Engineer: The target is a MoaD/ThiS family protein from a Chloroflexota bacterium.

Target sequence: MKITVELQGYLDQYAPGEDATFSYEVAGGATVGDVLERLEISEELAAAVIVGGEATDRERTLAEGDRLTLMPPLAGG

Starting minibinder sequence: SRNRLRRVRRLFFDLLAKIVRFFRELGIPIDLEQAAQTMKEAVEKNYSEKTAERFEELMNEMAELKEDPNGVDEFLAKHDEALDLVEAVIKAQ

This is the structural model for those sequences.
Amino acid sequence: MKITVELQGYLDQYAPGEDATFSYEVAGGATVGDVLERLEISEELAAAVIVGGEATDRERTLAEGDRLTLMPPLAGG
Amino acid sequence: SRNRLRRVRRLFFDLLAKIVRFFRELGIPIDLEQAAQTMKEAVEKNYSEKTAERFEELMNEMAELKEDPNGVDEFLAKHDEALDLVEAVIKAQ
Repeated sequence: MKITVELQGYLDQYAPGEDATFSYEVAGGATVGDVLERLEISEELAAAVIVGGEATDRERTLAEGDRLTLMPPLAGG
Repeated sequence: SRNRLRRVRRLFFDLLAKIVRFFRELGIPIDLEQAAQTMKEAVEKNYSEKTAERFEELMNEMAELKEDPNGVDEFLAKHDEALDLVEAVIKAQ
């Protein structure tokens, strides 16, 4: 299935290409945690997870056409 | 050179995350901003003030070098040294 991933702040260093927002192919039934693992993003680096404009966590199951936004901890560098 | 700089930036944040994970697993709730200072204190406790000052210097220099396209090789050497200290502290627990 295809989702849209948006990586904010320093998380853009983990994007597969140059764009921090990208289309991403994942297995059906994949979770947010599965995407974090695939992108090699340690959970300590992603403080906020938003799916479809709703704050959630890494156990959220993703669906076709979902938008996943990952945000670093507040005041981070 | 751009891909290499991106690589060292990832290495820097991955090192901070490793430090944060270590302390959180010990029940010490820190964030990324506290990682370097908290690990410096652990290095001092396990080794010496001189070694802890070296660790702090490495972290500060890496924070600068990760933004310098000409500093990649120097970053990598400092990252190896800093990571060795972090892993030595982790193994000492």

Analyst: All structures and binding changes here are computed rather than measured, reflecting how a prediction judges each variant's interface.

Engineer: The first candidate is F13Y+L32V, in the binder's first and second helices. How does it fare?

Analyst: It is expected to be a stronger binder, and becomes the working design. Binder Tyr13 keeps the phenylalanine's contacts with target Tyr10 and Leu45 while adding a hydroxyl. The shorter Val32 still touches target Leu45 and Pro73, though here it falls short of Tyr10. Elsewhere, binder Arg2 gains a salt bridge to target Glu18. The edits come together, so neither can take the credit alone.

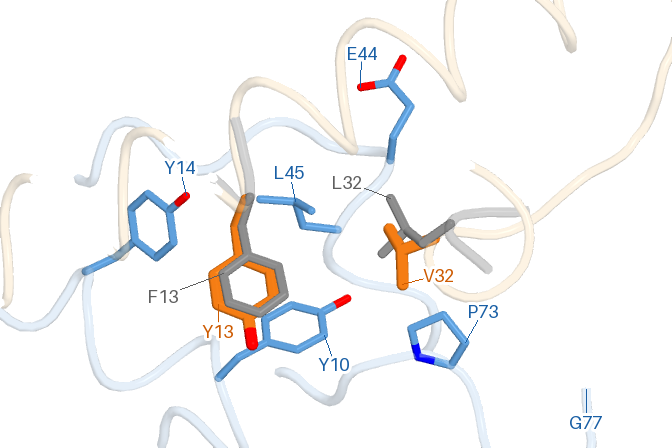
F13Y+L32V near target Tyr10, Leu45 and Pro73, with old side chains in gray, new ones in orange and target residues in blue. Throughout, dashed lines are the polar contacts of just the one model drawn; the text goes by what most predictions agree on, which may be fewer bonds.

Engineer: What about A17R, in the first helix?

Analyst: That is predicted to diminish binding sharply. Binder Ala17 rests against target Leu45, whereas the arginine variant has no reliable placement on the target. A long, charged side chain probably fits poorly where a methyl group meets a hydrophobic surface.

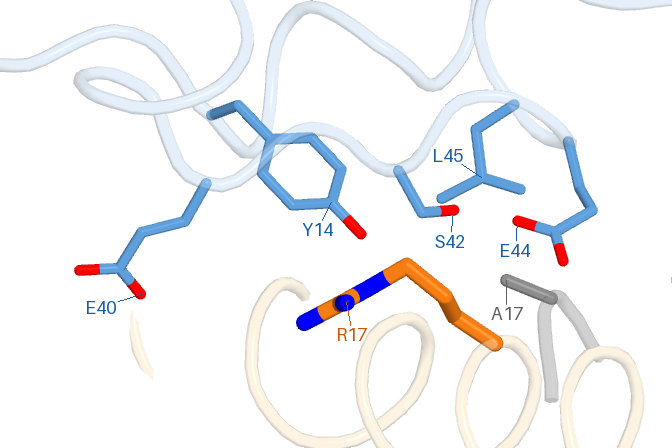
A17R with target Ser42, Glu44 and Leu45.

Engineer: How does R10K do, in the same helix?

Analyst: It is expected to reduce affinity greatly. Binder Arg10 lies against target Gln13 and Tyr14, while lysine retains only Tyr14. Both are positively charged, which suggests that arginine's reach and flat guanidinium group matter beyond the charge.

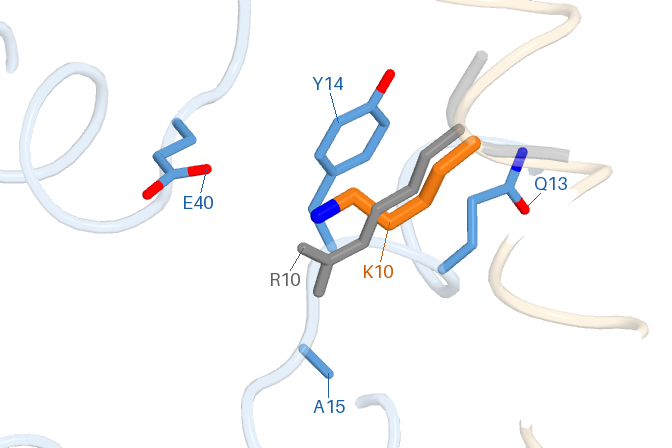
R10K beside target Gln13 and Tyr14.

Engineer: And R9Y, one position earlier?

Analyst: This candidate is expected to be a much weaker binder. Binder Arg9 touches target Gln13, and tyrosine keeps that contact while also reaching target Tyr10. The contacts don't explain the loss, but they show that touching more of the target need not improve a prediction.

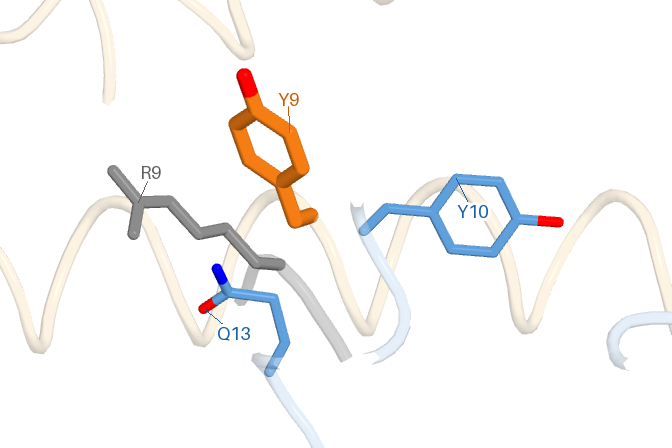
R9Y alongside target Tyr10 and Gln13.

Engineer: What does R9N do there?

Analyst: It is expected to enhance affinity, and joins the working design. Binder Asn9 meets target Gln13 as arginine did, and the neighboring binder Arg10 gains a hydrogen bond to the backbone of target Ala15. A compact polar residue may leave Arg10 more room to settle than either arginine or tyrosine does.

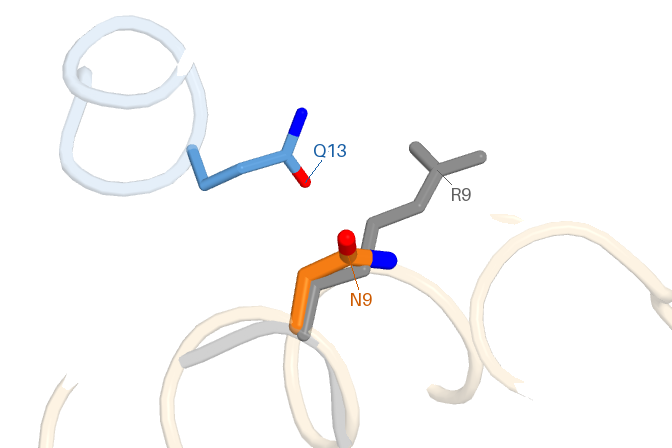
R9N next to target Gln13.

Engineer: How about Y13V+E33L, spanning the first two helices?

Analyst: The pair is expected to hurt badly. In the working design, binder Tyr13 nestles among target Tyr10, Tyr14 and Leu45, and binder Glu33 touches target Ala75. With both edits, the model cannot settle on a bound arrangement. Valine may be too small to replace the ring, though this candidate does not separate the edits.

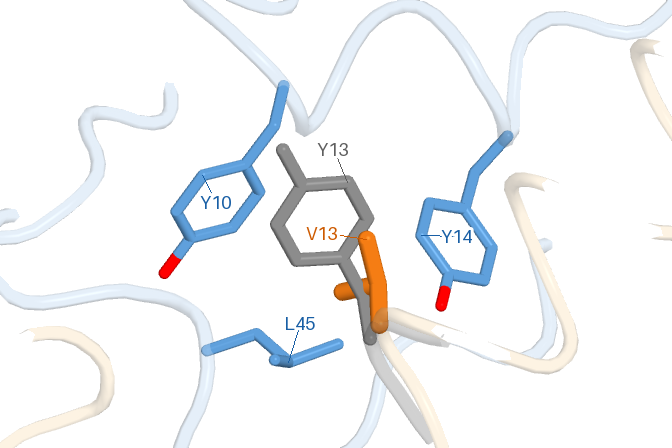
Y13V among target Tyr10, Tyr14 and Leu45.

Engineer: What happens with D14Y, in the first helix?

Analyst: A far weaker binder is expected. The binder's Asp14 forms a hydrogen bond with the target's Tyr14, and no dependable complex emerges after the edit. A short carboxylate is a good hydrogen bond acceptor, and a bulky ring probably cannot reproduce its geometry.

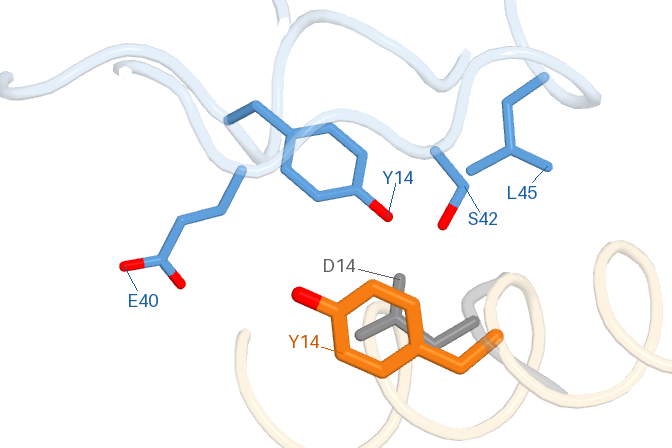
D14Y with target Tyr14, Ser42 and Leu45.

Engineer: What is the prediction for R10L?

Analyst: It is predicted to diminish binding substantially. Leucine still touches target Gln13 and Tyr14, but Arg10's hydrogen bonds to the backbone of target Gln13 and Ala15 disappear, as does the bond from its own backbone to target Tyr14. Binder Arg6 also loses its bond to the backbone of target Gly17. Together with the lysine result, this suggests the site needs arginine's particular arrangement of hydrogen bond donors.

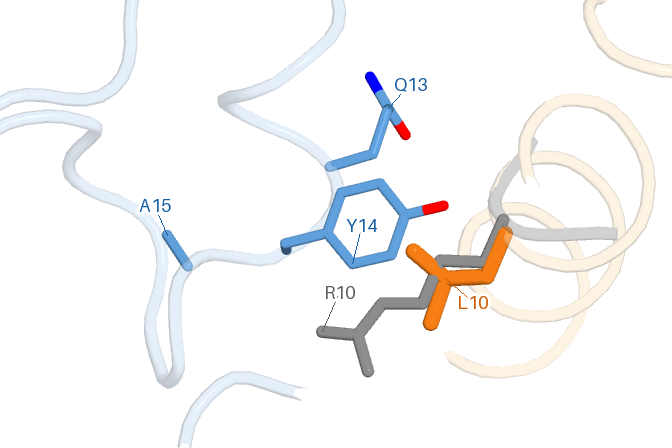
R10L facing target Gln13, Tyr14 and Ala15.

Engineer: And D14P+E33Q?

Analyst: Together they are expected to reduce affinity severely. Before the edits, binder Asp14 bonds to target Tyr14 and binder Glu33 meets target Ala75; afterward, the binder's position is too uncertain to assign contacts. Proline removes the carboxylate and tends to disrupt helices, making it the likelier cause, but the glutamine's effect is not isolated.

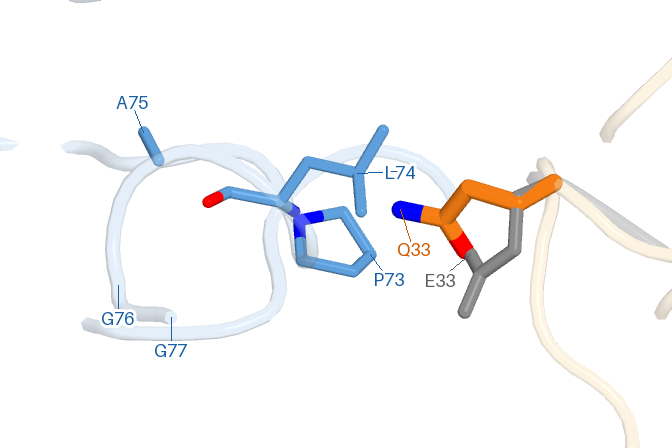
E33Q near target Pro73, Leu74 and Ala75.

Engineer: What comes of E33L+K50E, in the second and third helices?

Analyst: This combination is predicted to boost binding, and both edits enter the working design. Binder Leu33 touches target Pro73 as well as Ala75, which glutamate already reached, while binder Val32 gives up Pro73. Binder position 50 has no lasting target contact before or after. Leucine plausibly suits this nonpolar stretch, although the charge reversal could contribute. The result also casts more suspicion on Y13V in the earlier pairing with E33L.

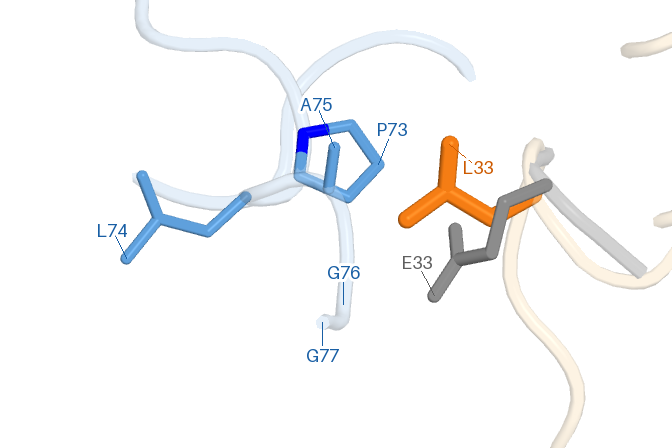
E33L beside the target's tail, from Pro73 to Gly77.

Engineer: How does A17V+L33I compare?

Analyst: It is expected to be a much weaker binder. Binder Val17 adds target Ser42 and Glu44 to alanine's Leu45 contact, and binder Ile33 adds target Leu74 to Pro73 and Ala75. Binder Arg10 gains a salt bridge to target Glu40 but loses its hydrogen bonds with Tyr14 and Ala15, while binder Tyr13 trades target Tyr14 for Gln13. The new side chains, both branched near the backbone, may nudge the first helix out of its preferred seat.

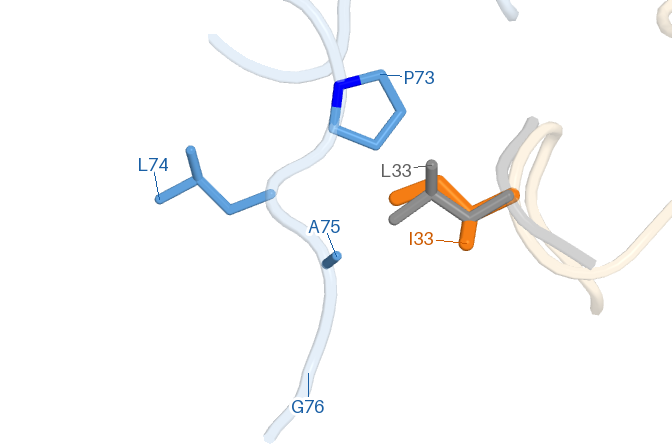
L33I with target Pro73, Leu74 and Ala75.

Engineer: What about D31E, in the loop before the second helix?

Analyst: That edit is expected to hurt considerably. Binder Asp31 sits against target Pro73, whereas glutamate contacts target Gly77 instead. Binder Leu33 also loses target Pro73, and binder Tyr13 loses target Tyr14. With the charge unchanged, the extra length is the likely source of the disturbance.

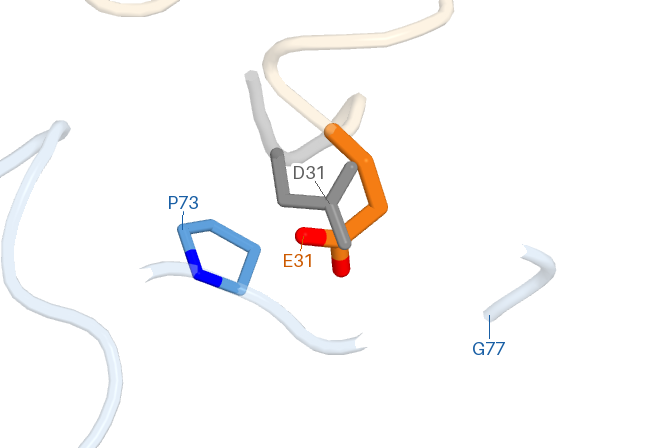
D31E near target Pro73 and Gly77.

Engineer: Back in the first helix, what does R10L+Y13F give?

Analyst: It is predicted to diminish binding greatly. Binder Phe13 keeps the tyrosine's contacts and adds target Gln13. Binder Leu10 again lacks arginine's hydrogen bonds, and binder Arg6 again lets go of target Gly17. R10L alone already carries a large predicted penalty, so this says little about phenylalanine.

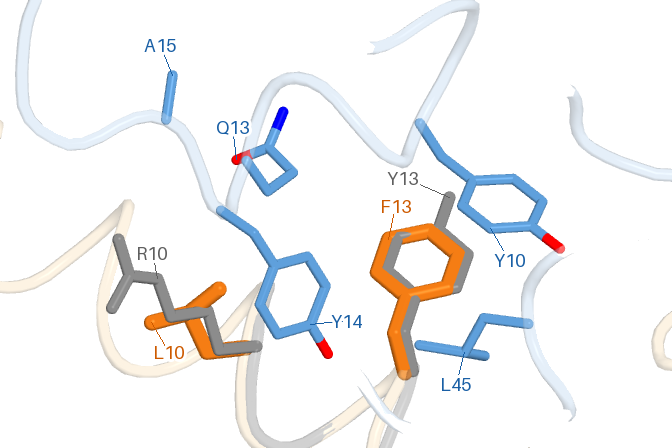
R10L+Y13F with target Tyr10, Gln13, Tyr14 and Leu45.

Engineer: And A17V+R21Y, farther along that helix?

Analyst: Those edits are expected to reduce affinity steeply. Binder Ala17 touches target Leu45, and binder Arg21 forms a salt bridge with target Glu44, but the edited binder finds no convincing docking position. Tyrosine cannot supply that charge pairing, and valine may crowd the surface. Either or both could be responsible.

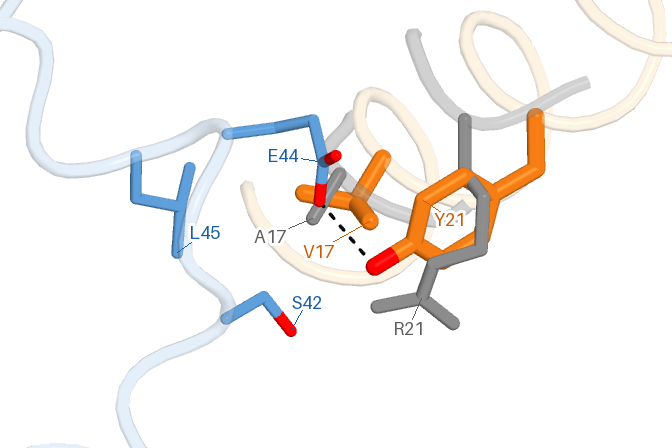
A17V+R21Y opposite target Ser42, Glu44 and Leu45.

Engineer: How does V32F fare, in the second helix?

Analyst: It is expected to hurt a great deal. In the current working design, binder Val32 fits against target Tyr10 and Leu45; with phenylalanine, the predicted complex is unreliable. Both leucine and valine are accommodated here, so the rigid ring is probably too bulky despite being hydrophobic.

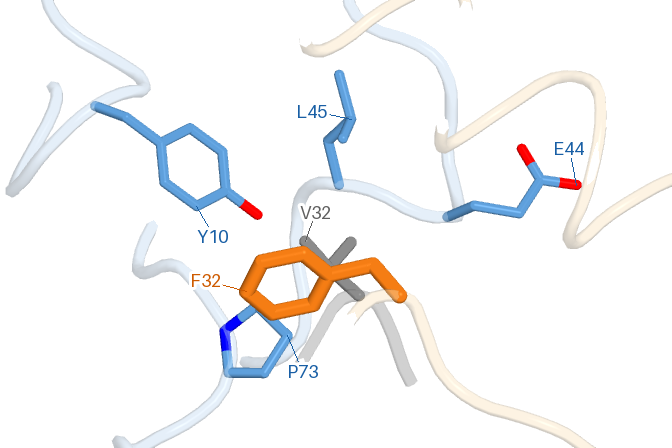
V32F near target Tyr10, Leu45 and Pro73.

Engineer: What about R2E+A82L, in the first and fourth helices?

Analyst: This candidate is expected to be a far weaker binder. Binder Arg2's salt bridge to target Glu18 vanishes, and the glutamate finds no stable partner. Binder position 82 makes no persistent target contact either way. The binder shifts, with its Arg6 losing a bond to the backbone of target Ala15 and its Leu33 leaving target Ala75. Charge repulsion is a plausible cause, though an indirect effect of A82L remains possible.

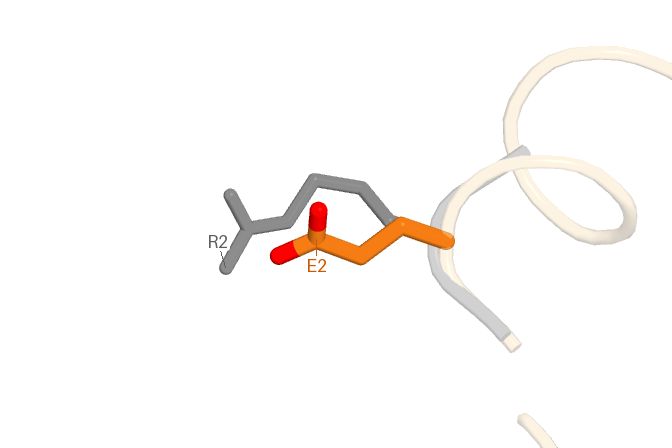
R2E with the old binder laid onto the new pose, and no target residue close enough to draw.

Engineer: What does A77E do, in the fourth helix?

Analyst: It is expected to leave affinity about unchanged, so the working design keeps Ala77. Neither alanine nor glutamate steadily engages the target from there, which fits the neutral result.

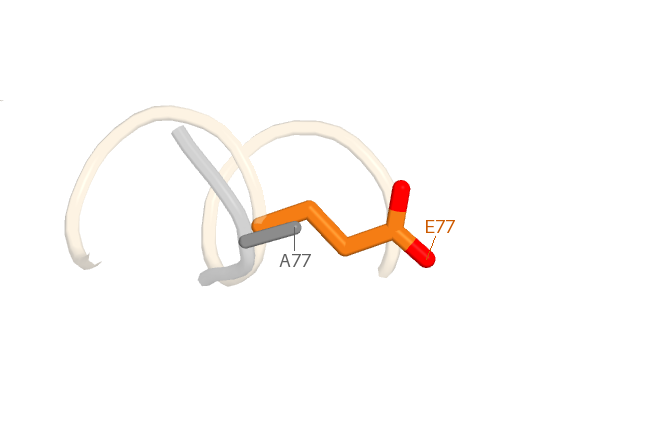
A77E, with no target residue near enough to show.

Engineer: And N9R+D14K, in the first helix?

Analyst: The pair is predicted to diminish binding sharply. Binder Arg9 touches target Gln13 as asparagine does, but binder Lys14 loses aspartate's hydrogen bond to target Tyr14 and gains nothing lasting. Binder Arg10 loses its bonds with target Tyr14 and Ala15, and binder Arg6 its bond with target Gly17. Since this both reverses a favorable edit and removes an acceptor, each change may contribute.

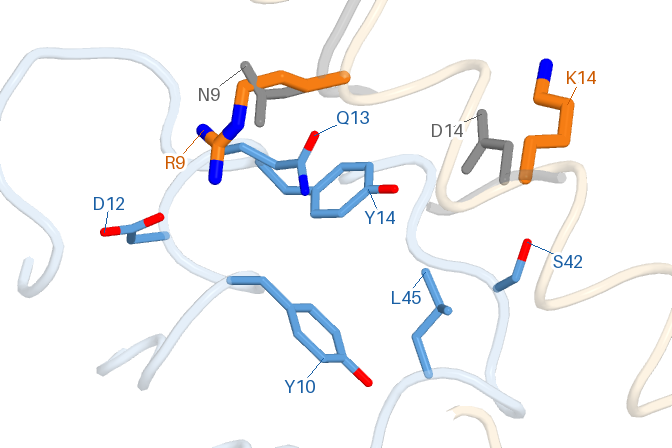
N9R+D14K with target Tyr10, Gln13 and Tyr14.

Engineer: Which design comes out best overall?

Analyst: The working design carrying F13Y+L32V, R9N and E33L+K50E. It is expected to be a much stronger binder than the starting design, and its interface is predicted with confidence.

Final sequence: SRNRLRRVNRLFYDLLAKIVRFFRELGIPIDVLQAAQTMKEAVEKNYSEETAERFEELMNEMAELKEDPNGVDEFLAKHDEALDLVEAVIKAQ

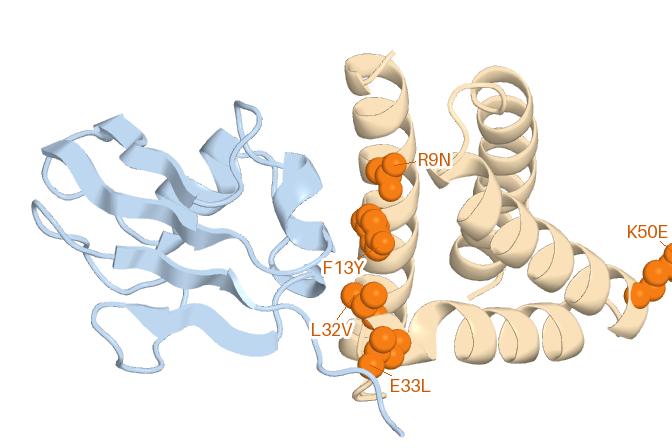
The whole final complex, with the target in pale blue, the binder in pale orange and side chains that differ from the start as orange spheres.

Engineer: So what does this target want from a binder?

Analyst: The predictions favor a first helix that combines precise polar contacts with an aromatic center. Binder Arg6 and Arg10 hydrogen bond to the target backbone around Gln13, Ala15 and Gly17, with a compact Asn9 alongside. Binder Tyr13 sits among target Tyr10, Tyr14 and Leu45, and binder Asp14 bonds to target Tyr14. Toward the helix ends, binder Arg2 and Arg21 pair with target Glu18 and Glu44, and binder Val20 also leans on Glu44.

Nearby, the predictions favor modest size: binder Ala17 and Val32 against target Leu45, a short binder Asp31 at target Pro73, and a nonpolar binder Leu33 over target Pro73 and Ala75. They argue against replacing binder Arg10, even with lysine, lengthening Asp31, or putting bulky residues at binder positions 9, 14, 17 and 32. Removing the ring at 13 or the positive charges at 2 and 21 also looks unfavorable, though that evidence comes only from paired edits. Added contacts are not favored when they cost the hydrogen bonds around binder Arg10.